The starting design is a 92-residue minibinder that lays a sheet of four strands against its target, an AraC-type arabinose-binding/dimerisation domain-containing protein from Mycobacteriaceae. All structures and outcomes here come from computer prediction, and none has been confirmed by experiment.

Target: MARTTADDQSRHQSEASDSGRAAGISVYTGASLGDVGEIMSAPEFPAEIPAGLDLAAIAGGTVVDVIFRDDRPDGFSLANIRLAPDYILPTHSHDVDCLYYVQSGWIVLGRRRIDSGGGFLVLAERPYGYRAGPEGATVLEFRKSTGFNMVISAMPSAKWQEIVDVARRHDGWPDFVETVALPR

Starting binder: MIKLKKPKILDEEKMKKLLKKLKKINLDKDFVAMQITDTKYGYYIHVMFNSPDSYSEYFIEIDKDGSIYLDSEAYPENDEREQKVIDVVEKL

Backbone model:
């Protein structure tokens, strides 16, 4: 069946650019809409963080891209979280329920290992954190909110030090961000 | 010293008892804080212990039907402290 129409090309382009849901269907490609902190909001940090903590050491160990964001304020959003080997995500909470899917690698939540294909649900305001296995991890975060909220909890100073120490053992994961970059 | 985020009391006496018992786990001078958050799902209690090269955190959820759940994270692992926290919480 041969079908060569400019309308098909225009229709795909229009649907992607409009992002609207006139027909109740919103299609996305998995390309990055941008870093979550830039297009939605940055994490909120606690007032008391150990003095001299080298937070720059952990910056290269995670990339969080928004790959879908509804245009309604109470609509859905989907983030693609990439974690470098052994990366420790600080204890934090969100203002909405969040559903997670481990797409590759594995993570440890508390004492529980969650392999790819599995995931977890965290309810609003419940503090949690997890760490990636030795090959890193990709975790999808699904939430019914188009606003990002991440409130970093107060943590024991020894935990902050462990987070930084892991990053330093990996030399801040110098190639990770480039390696896992998503197309825009 | 003790930071209660959005406290809503289980009741005042139970909260004082919980805090007192947590501070006495193994006569542990590492106890840092207990935070309680009252949410539409129940109570979330975050308990923290810290020393120069170790820590433990306990995340306790008490659902509205009274069910109790506990998660923990520690470096190094501290099964003895975890069990004592469990014992304290189960007697609330």
């Amino acid at each position: 069946m041969a079908r060569t129409t400019a309308d098909d090309q225009s229709r795909h382009q229009s649907e992607a650019s409009d992002s609207g849901r006139a027909a109740g269907i919103s299609v996305y490609t998995g390309a990055s809409l941008g870093d979550v902190g830039e297009i939605m909001s940055a994490p909120e940090f606690p007032a008391e963080i150990p003095a001299g903590l080298d937070l720059a050491a952990i910056a290269g160990g995670t990339v969080v891209d928004v790959i879908f964001r509804d245009d309604r304020p109470d609509g859905f959003s989907l983030a693609n979280i990439r974690l470098a080997p052994d990366y420790i995500l600080p204890t934090h909470s969100h203002d909405v329920d969040c559903l997670y899917y481990v797409q590759s690698g594995w993570i440890v939540l508390g004492r529980r290992r969650i392999d790819s294909g599995g995931g977890f649900l965290v309810l609003a305001e419940r503090p949690y954190g997890y760490r990636a296995g030795p090959e890193g991890a990709t975790v999808l975060e699904f939430r019914k909110s188009t606003g990002f909220n991440m409130v970093i909890s107060a943590m024991p100073s020894a935990k902050w030090q462990e987070i930084v120490d892991v990053a330093r053992r990996h030399d801040g994961w110098p190639d990770f961000v480039e390696t896992v970059a998503l197309p825009r | 010293m003790i930071k209660l985020k959005k406290p809503k009391i289980l009741d005042e006496e139970k909260m004082k008892k919980l805090l007192k018992k947590l501070k006495k786990i193994n006569l542990d001078k590492d106890f840092v804080a207990m935070q309680i958050t009252d949410t539409k799902y129940g109570y979330y209690i975050h308990v923290m212990f810290n020393s120069p090269d170790s820590y433990s955190e306990y995340f306790i959820e008490i659902d509205k039907d009274g069910s109790i759940y506990l998660d923990s994270e520690a470096y190094p692992e501290n099964d003895e402290r975890e069990q004592k926290v469990i014992d304290v919480v189960e007697k609330l």

The binder's M48, N50 and Y55 gather around the target's A154 to E162, where a loop runs into a helix. Binder Y41 and Y44 cover target L123, E125 and R126, while acidic side chains pair with the target's R111, R112, R126, R131 and K159. Each variant is built on the current lead, the best design so far, and compared with it. Substitutions always belong to the binder.

We begin with Y75F, on the fourth strand, where the tyrosine rests against target E162. This variant is predicted to bind about as strongly as the starting design. The phenylalanine makes no steady contact, so the contact with E162 seems dispensable. Y75 stays.

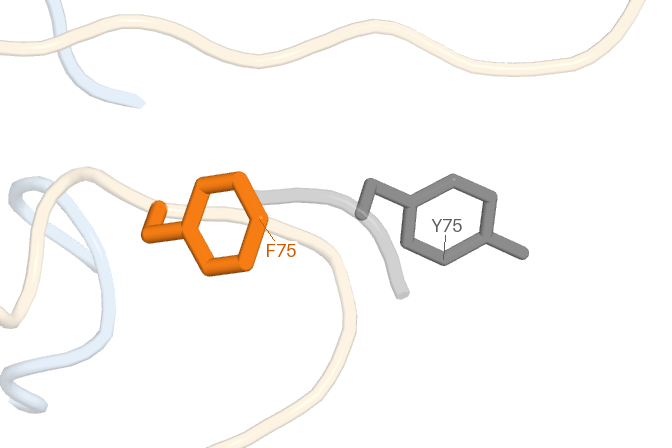
Y75F, with the old binder laid onto the new pose and no target residue near enough to draw; close-ups show old side chains in gray, new ones in orange and target residues in blue. These views use one predicted model apiece and draw its polar contacts as dashes; the description keeps to bonds found in a majority of the models.

E57I/F59Y/E61D alters the third strand. E57 hydrogen-bonds to target T91, touches P156 and forms a salt bridge with K159; F59 lies against T91 and P127; E61 only grazes R126. The variant is a stronger binder in the model and becomes the current lead. I57 keeps just the P156 contact, Y59 covers R126 and P127, and D61 forms a salt bridge with R126. The shorter acid may meet the arginine better, but the three contributions cannot be separated.

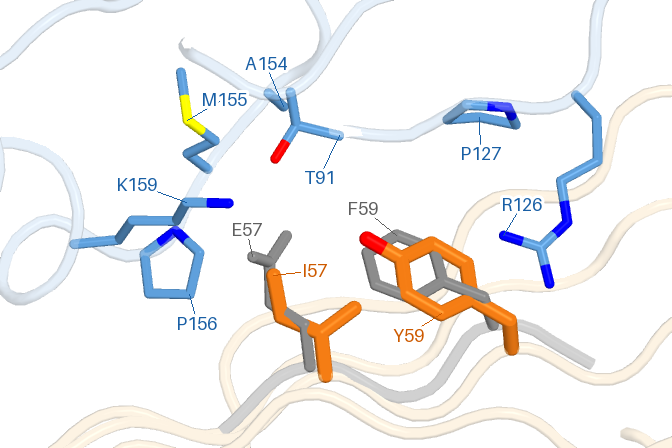
E57I and F59Y with target T91, R126, P127, P156 and K159.

D61I/E77Y replaces that aspartate and a loop glutamate paired with target R111. Predicted binding strength holds about steady, and the lead is unchanged. I61 hardly reaches R126, while Y77 leans on R111 and hydrogen-bonds to the backbone of G110 and R111. These new contacts may offset the lost salt bridges.

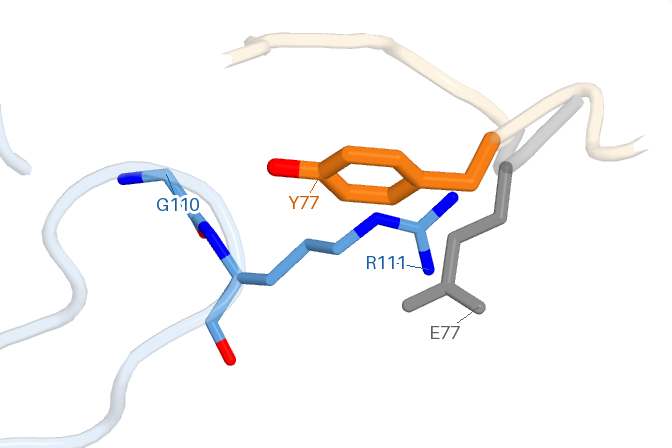
E77Y with target G110 and R111.

In Y41N/Y59F/D79E, the original loop tyrosine bonds to target D97 and touches L123, Y59 covers R126 and P127, and D79, in the second helix, pairs with R111. The substitutions make the design bind worse in the prediction, so it is set aside. N41 keeps only L123, F59 rests on T91 and R126, and E79 finds no steady partner. Binder D71 also loses its bridge to R126. The combined loss of polar contacts is a plausible cause.

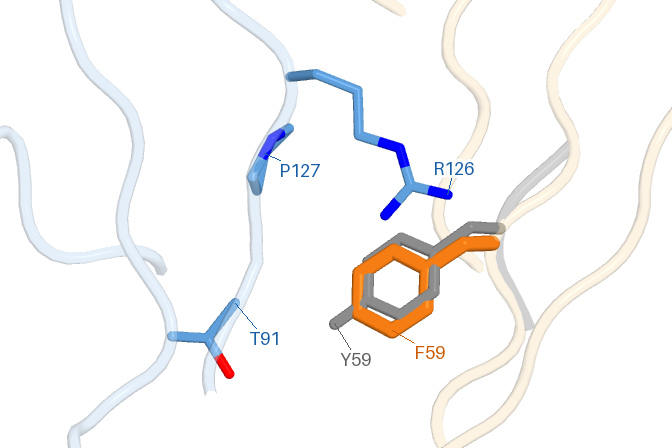
Y59F with target T91, R126 and P127.

D38T/D61P/E73Q removes three acids: D38, on the first strand, brushes target E125, D61 pairs with R126, and E73, on the fourth, pairs with K159. It is predicted to weaken binding greatly and is dropped. The model cannot place this binder reliably. Two salt-bridge partners are gone, and proline, lacking a backbone NH, may also disrupt the strand.

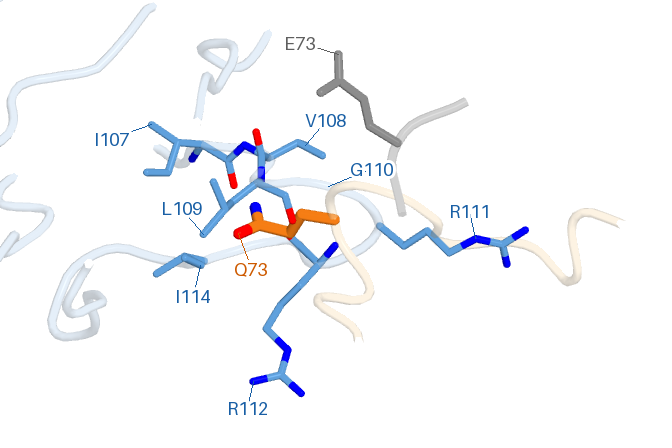
E73Q, laid onto the earlier pose, near target L109, G110, R111 and R112.

H46T changes a second-strand histidine that sits against target P127. We would expect stronger binding from this variant, and it becomes the lead. T46 scarcely touches P127, and binder E82 now rests against R111. The contacts do not readily explain the gain, though a smaller side chain that favors strands may let the sheet settle better.

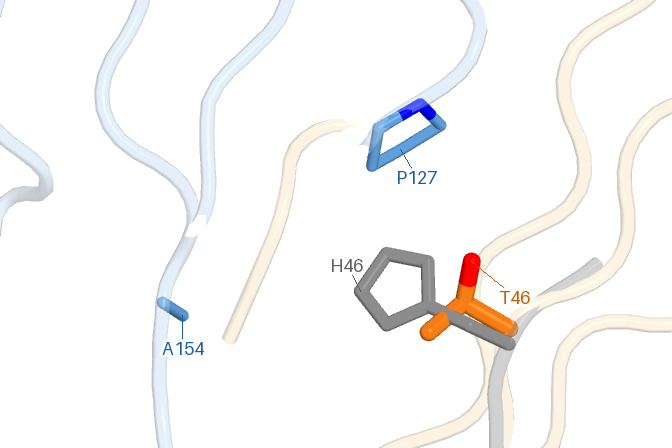
H46T with target P127 and A154.

Y44W/E73V changes the second-strand tyrosine lying on target E125 and R126, along with the partner of K159. This binder is modelled to bind far more weakly, and the lead stands. The pose shifts, with W44 on L123 and R126 and V73 on L109. Binder Y55 loses target R131 and E162, and Y59 loses P127. The larger ring, the missing charge or both could have displaced the sheet.

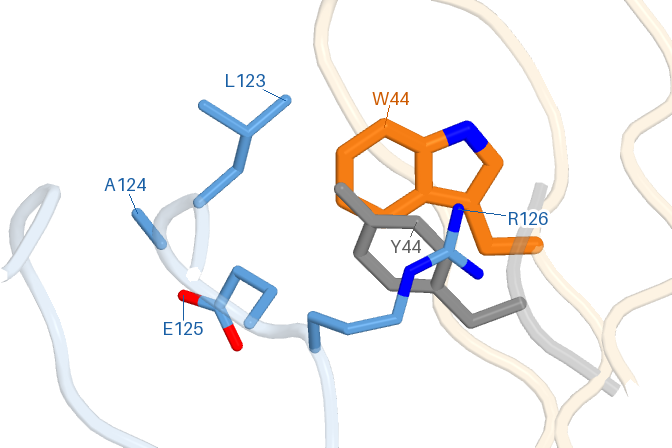
Y44W with target L123, A124, E125 and R126.

N78D changes a loop asparagine that just brushes target R111. The variant is computed to be about equally effective and is not kept. D78 is no more engaged, and binder E82 loses its contact with R111. Placing an acid near an arginine evidently does not guarantee a salt bridge.

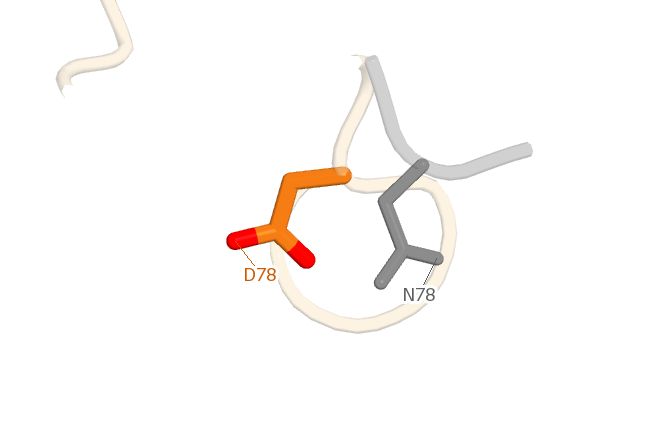
N78D, with no target residue near enough to draw.

Y44H/Y55R replaces two tyrosines. Y44 covers target E125 and R126; Y55, on the third strand, lies against P156, A158, K159 and E162 and hydrogen-bonds to R131 and E162. Predicted binding strength falls sharply, and both tyrosines stay. No reliable pose emerges. Arginine may fit poorly between the target's R131 and K159, though Y44H could contribute too.

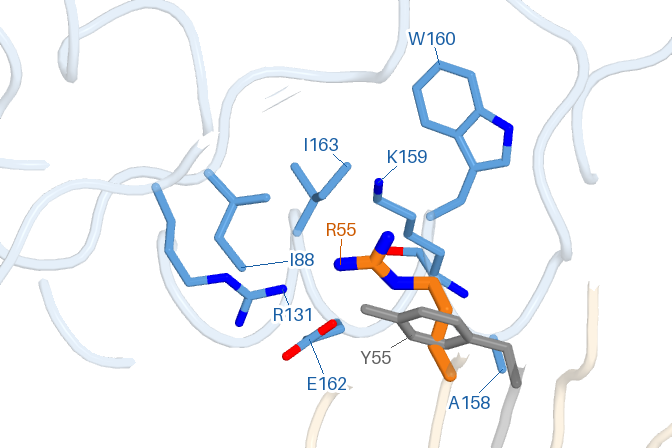
Y55R, laid onto the earlier pose, near target R131, A158, K159 and E162.

Y41E/S54A/E73D alters the tyrosine bonded to target D97, a third-strand serine grazing A158, and the glutamate paired with K159. Together they make the design bind much worse in the model, and it is discarded. Its placement is too uncertain to read contacts. E41 might repel D97, and D73 might be too short to reach K159.

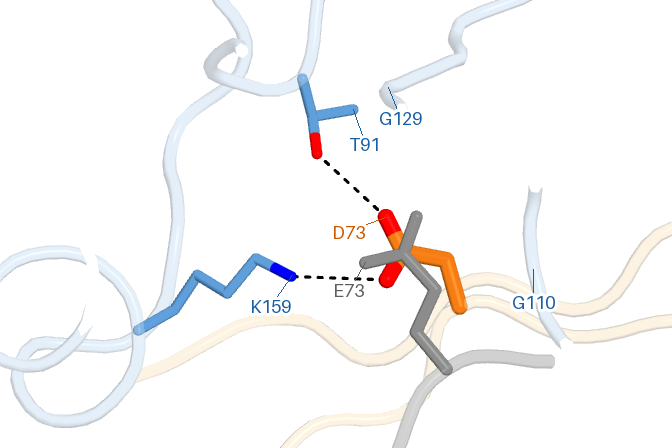
E73D with target T91, G110, G129 and K159.

K5D/Y55L/D61H removes a loop lysine paired with target E125, the tyrosine against the target helix, and the acid paired with R126. It is predicted to weaken binding severely, so the lead remains. Again there is no dependable pose. Possible causes include like charges meeting at E125, the lost bridge to R126, and leucine's inability to replace the tyrosine's hydrogen bonds.

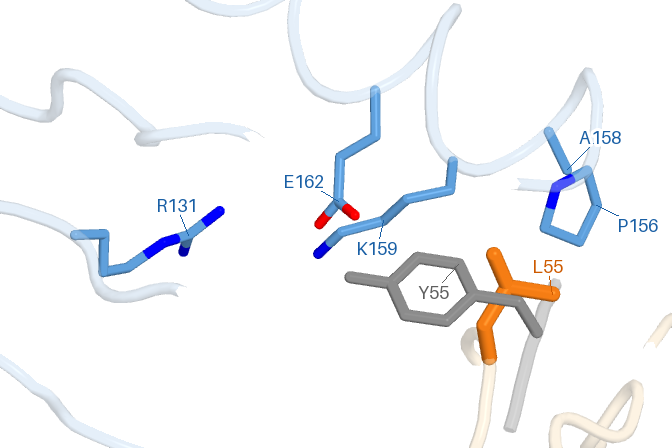
Y55L with target R131, P156, A158, K159 and E162.

D61A changes only the aspartate paired with target R126. We would expect weaker binding than the lead's, and D61 is retained. A61 has no steady contact, and binder Y59 leaves R126 and bonds to T91. This single substitution suggests that the salt bridge matters, and supports the idea that E77Y compensated for its loss earlier.

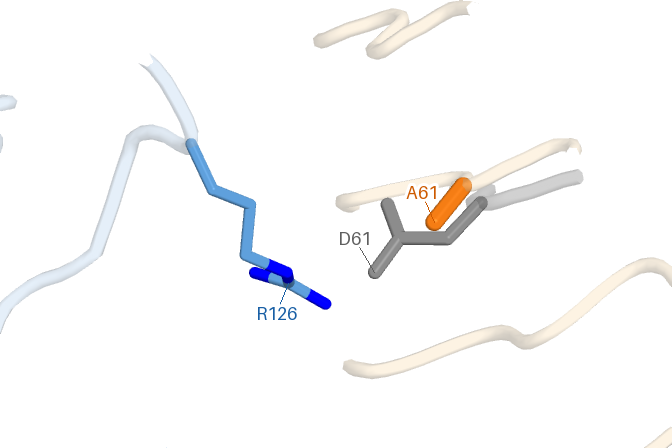
D61A with target R126.

Y44E/N50D pairs two second-strand substitutions. Y44 lies on target E125 and R126, while N50 touches P156 and hydrogen-bonds to S157 and to the backbone of S157 and A158. This binder is predicted to bind far more weakly and is not adopted. E44 touches R126 and P127, and binder Y59 loses P127, while D50 keeps the backbone bonds. Suspicion falls on losing the ring at 44 and putting an acid near E125.

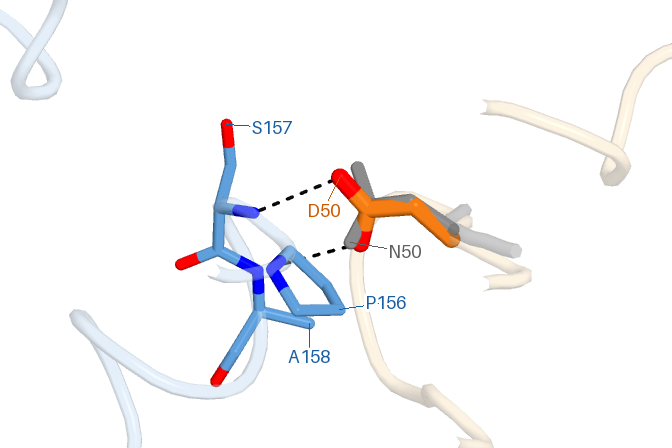
N50D with target P156, S157 and A158.

Y55D/Y59D replaces the tyrosine against the target helix and the one over target R126 and P127. The variant is a much weaker binder by prediction, and the lead holds. The model finds no convincing placement. Despite the positive charges nearby, small acids probably cannot replace two broad aromatic surfaces.

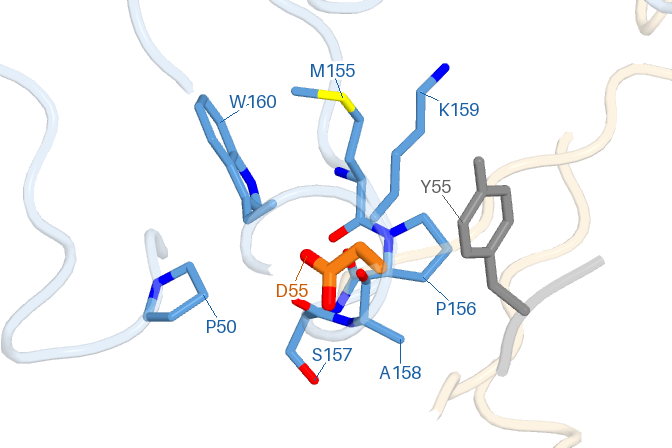
Y55D, laid onto the earlier pose, near target P156, S157, A158 and K159.

N50D/S51A revisits the asparagine bonded to target S157 and A158, together with a neighboring serine that grazes A158. Predicted binding strength grows, and this becomes the lead. D50 lies against P156 and S157 and keeps both backbone bonds, while A51 remains marginal. A carboxylate suits the free NH groups and partial positive charge at the start of a helix, although S51A may share the credit. The result also points to Y44E as the earlier liability.

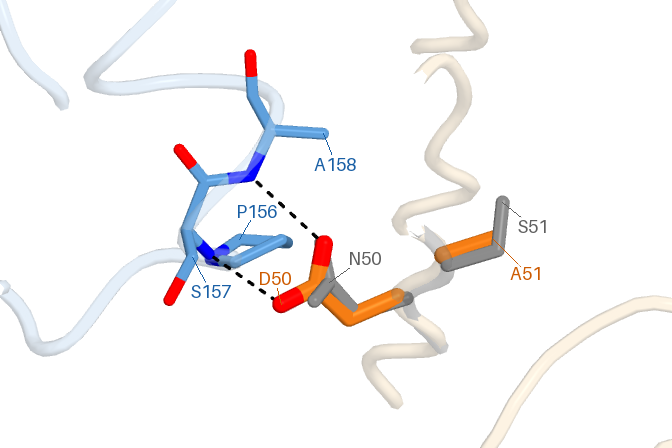
N50D and S51A with target P156, S157 and A158.

S56A changes a third-strand serine with no steady target contact. It makes the design bind worse in the model, so S56 stays. A56 only brushes target P156, and the contacts leave the loss unexplained.

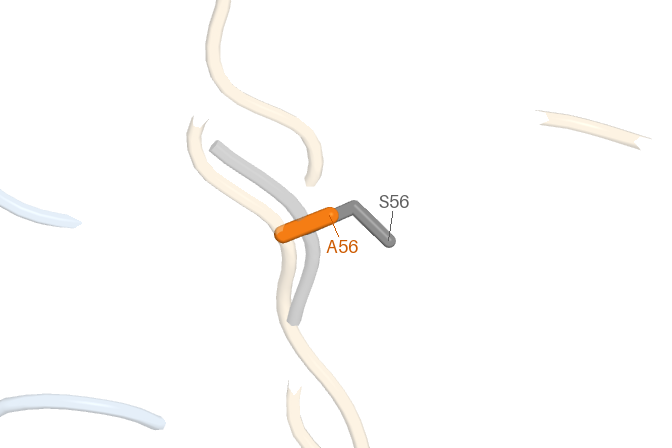
S56A, with no target residue near enough to draw.

S72V/Y75K alters two fourth-strand residues, a serine grazing target G110 and R111 and the tyrosine on E162. It is predicted to leave binding about unchanged and is not carried forward. V72 rests on R111 and K75 forms a salt bridge with E162, but binder D79 loses its bridge to R111. The gains and the loss may cancel, or these contacts may count for little.

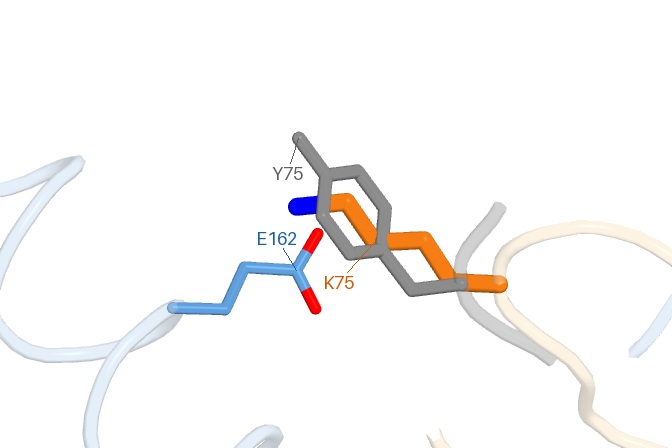
Y75K with target E162.

The best design overall carries H46T/N50D/S51A/E57I/F59Y/E61D. It is predicted to bind far better than the starting design, with a confidently modelled interface.

Final binder: MIKLKKPKILDEEKMKKLLKKLKKINLDKDFVAMQITDTKYGYYITVMFDAPDSYSIYYIDIDKDGSIYLDSEAYPENDEREQKVIDVVEKL

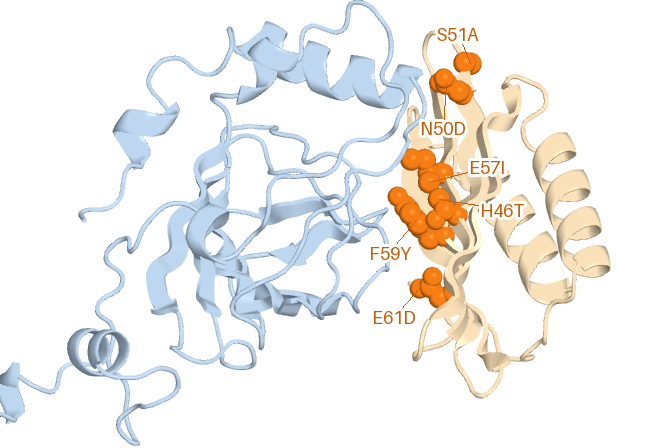
The final complex, with the target pale blue, the binder pale orange and side chains that differ from the start as orange spheres.

For this target, the predictions favor aromatic surfaces supported by well-placed acids. Binder Y55 lies against the start of the target helix, Y44 and Y59 cover the E125 to P127 loop, and Y41 bonds to D97. M48 and I57 provide nonpolar contact around target P156. Among the acids, D50 meets the backbone of S157 and A158, D61 pairs with R126, and E73 pairs with K159, while D71 bridges R112 and R126 but was never varied. Threonine is preferred to histidine at binder position 46, and serine to alanine at 56. Positions 72, 75 and 78 appear more tolerant.

The predictions argue against trading the tyrosines at 41, 44, 55 and 59 for charged or smaller residues, or removing the acid at 61 without compensation. Every variant that changed Y44, Y55 or E73 fared far worse, although each carried other substitutions, so the individual roles of these three remain inferences.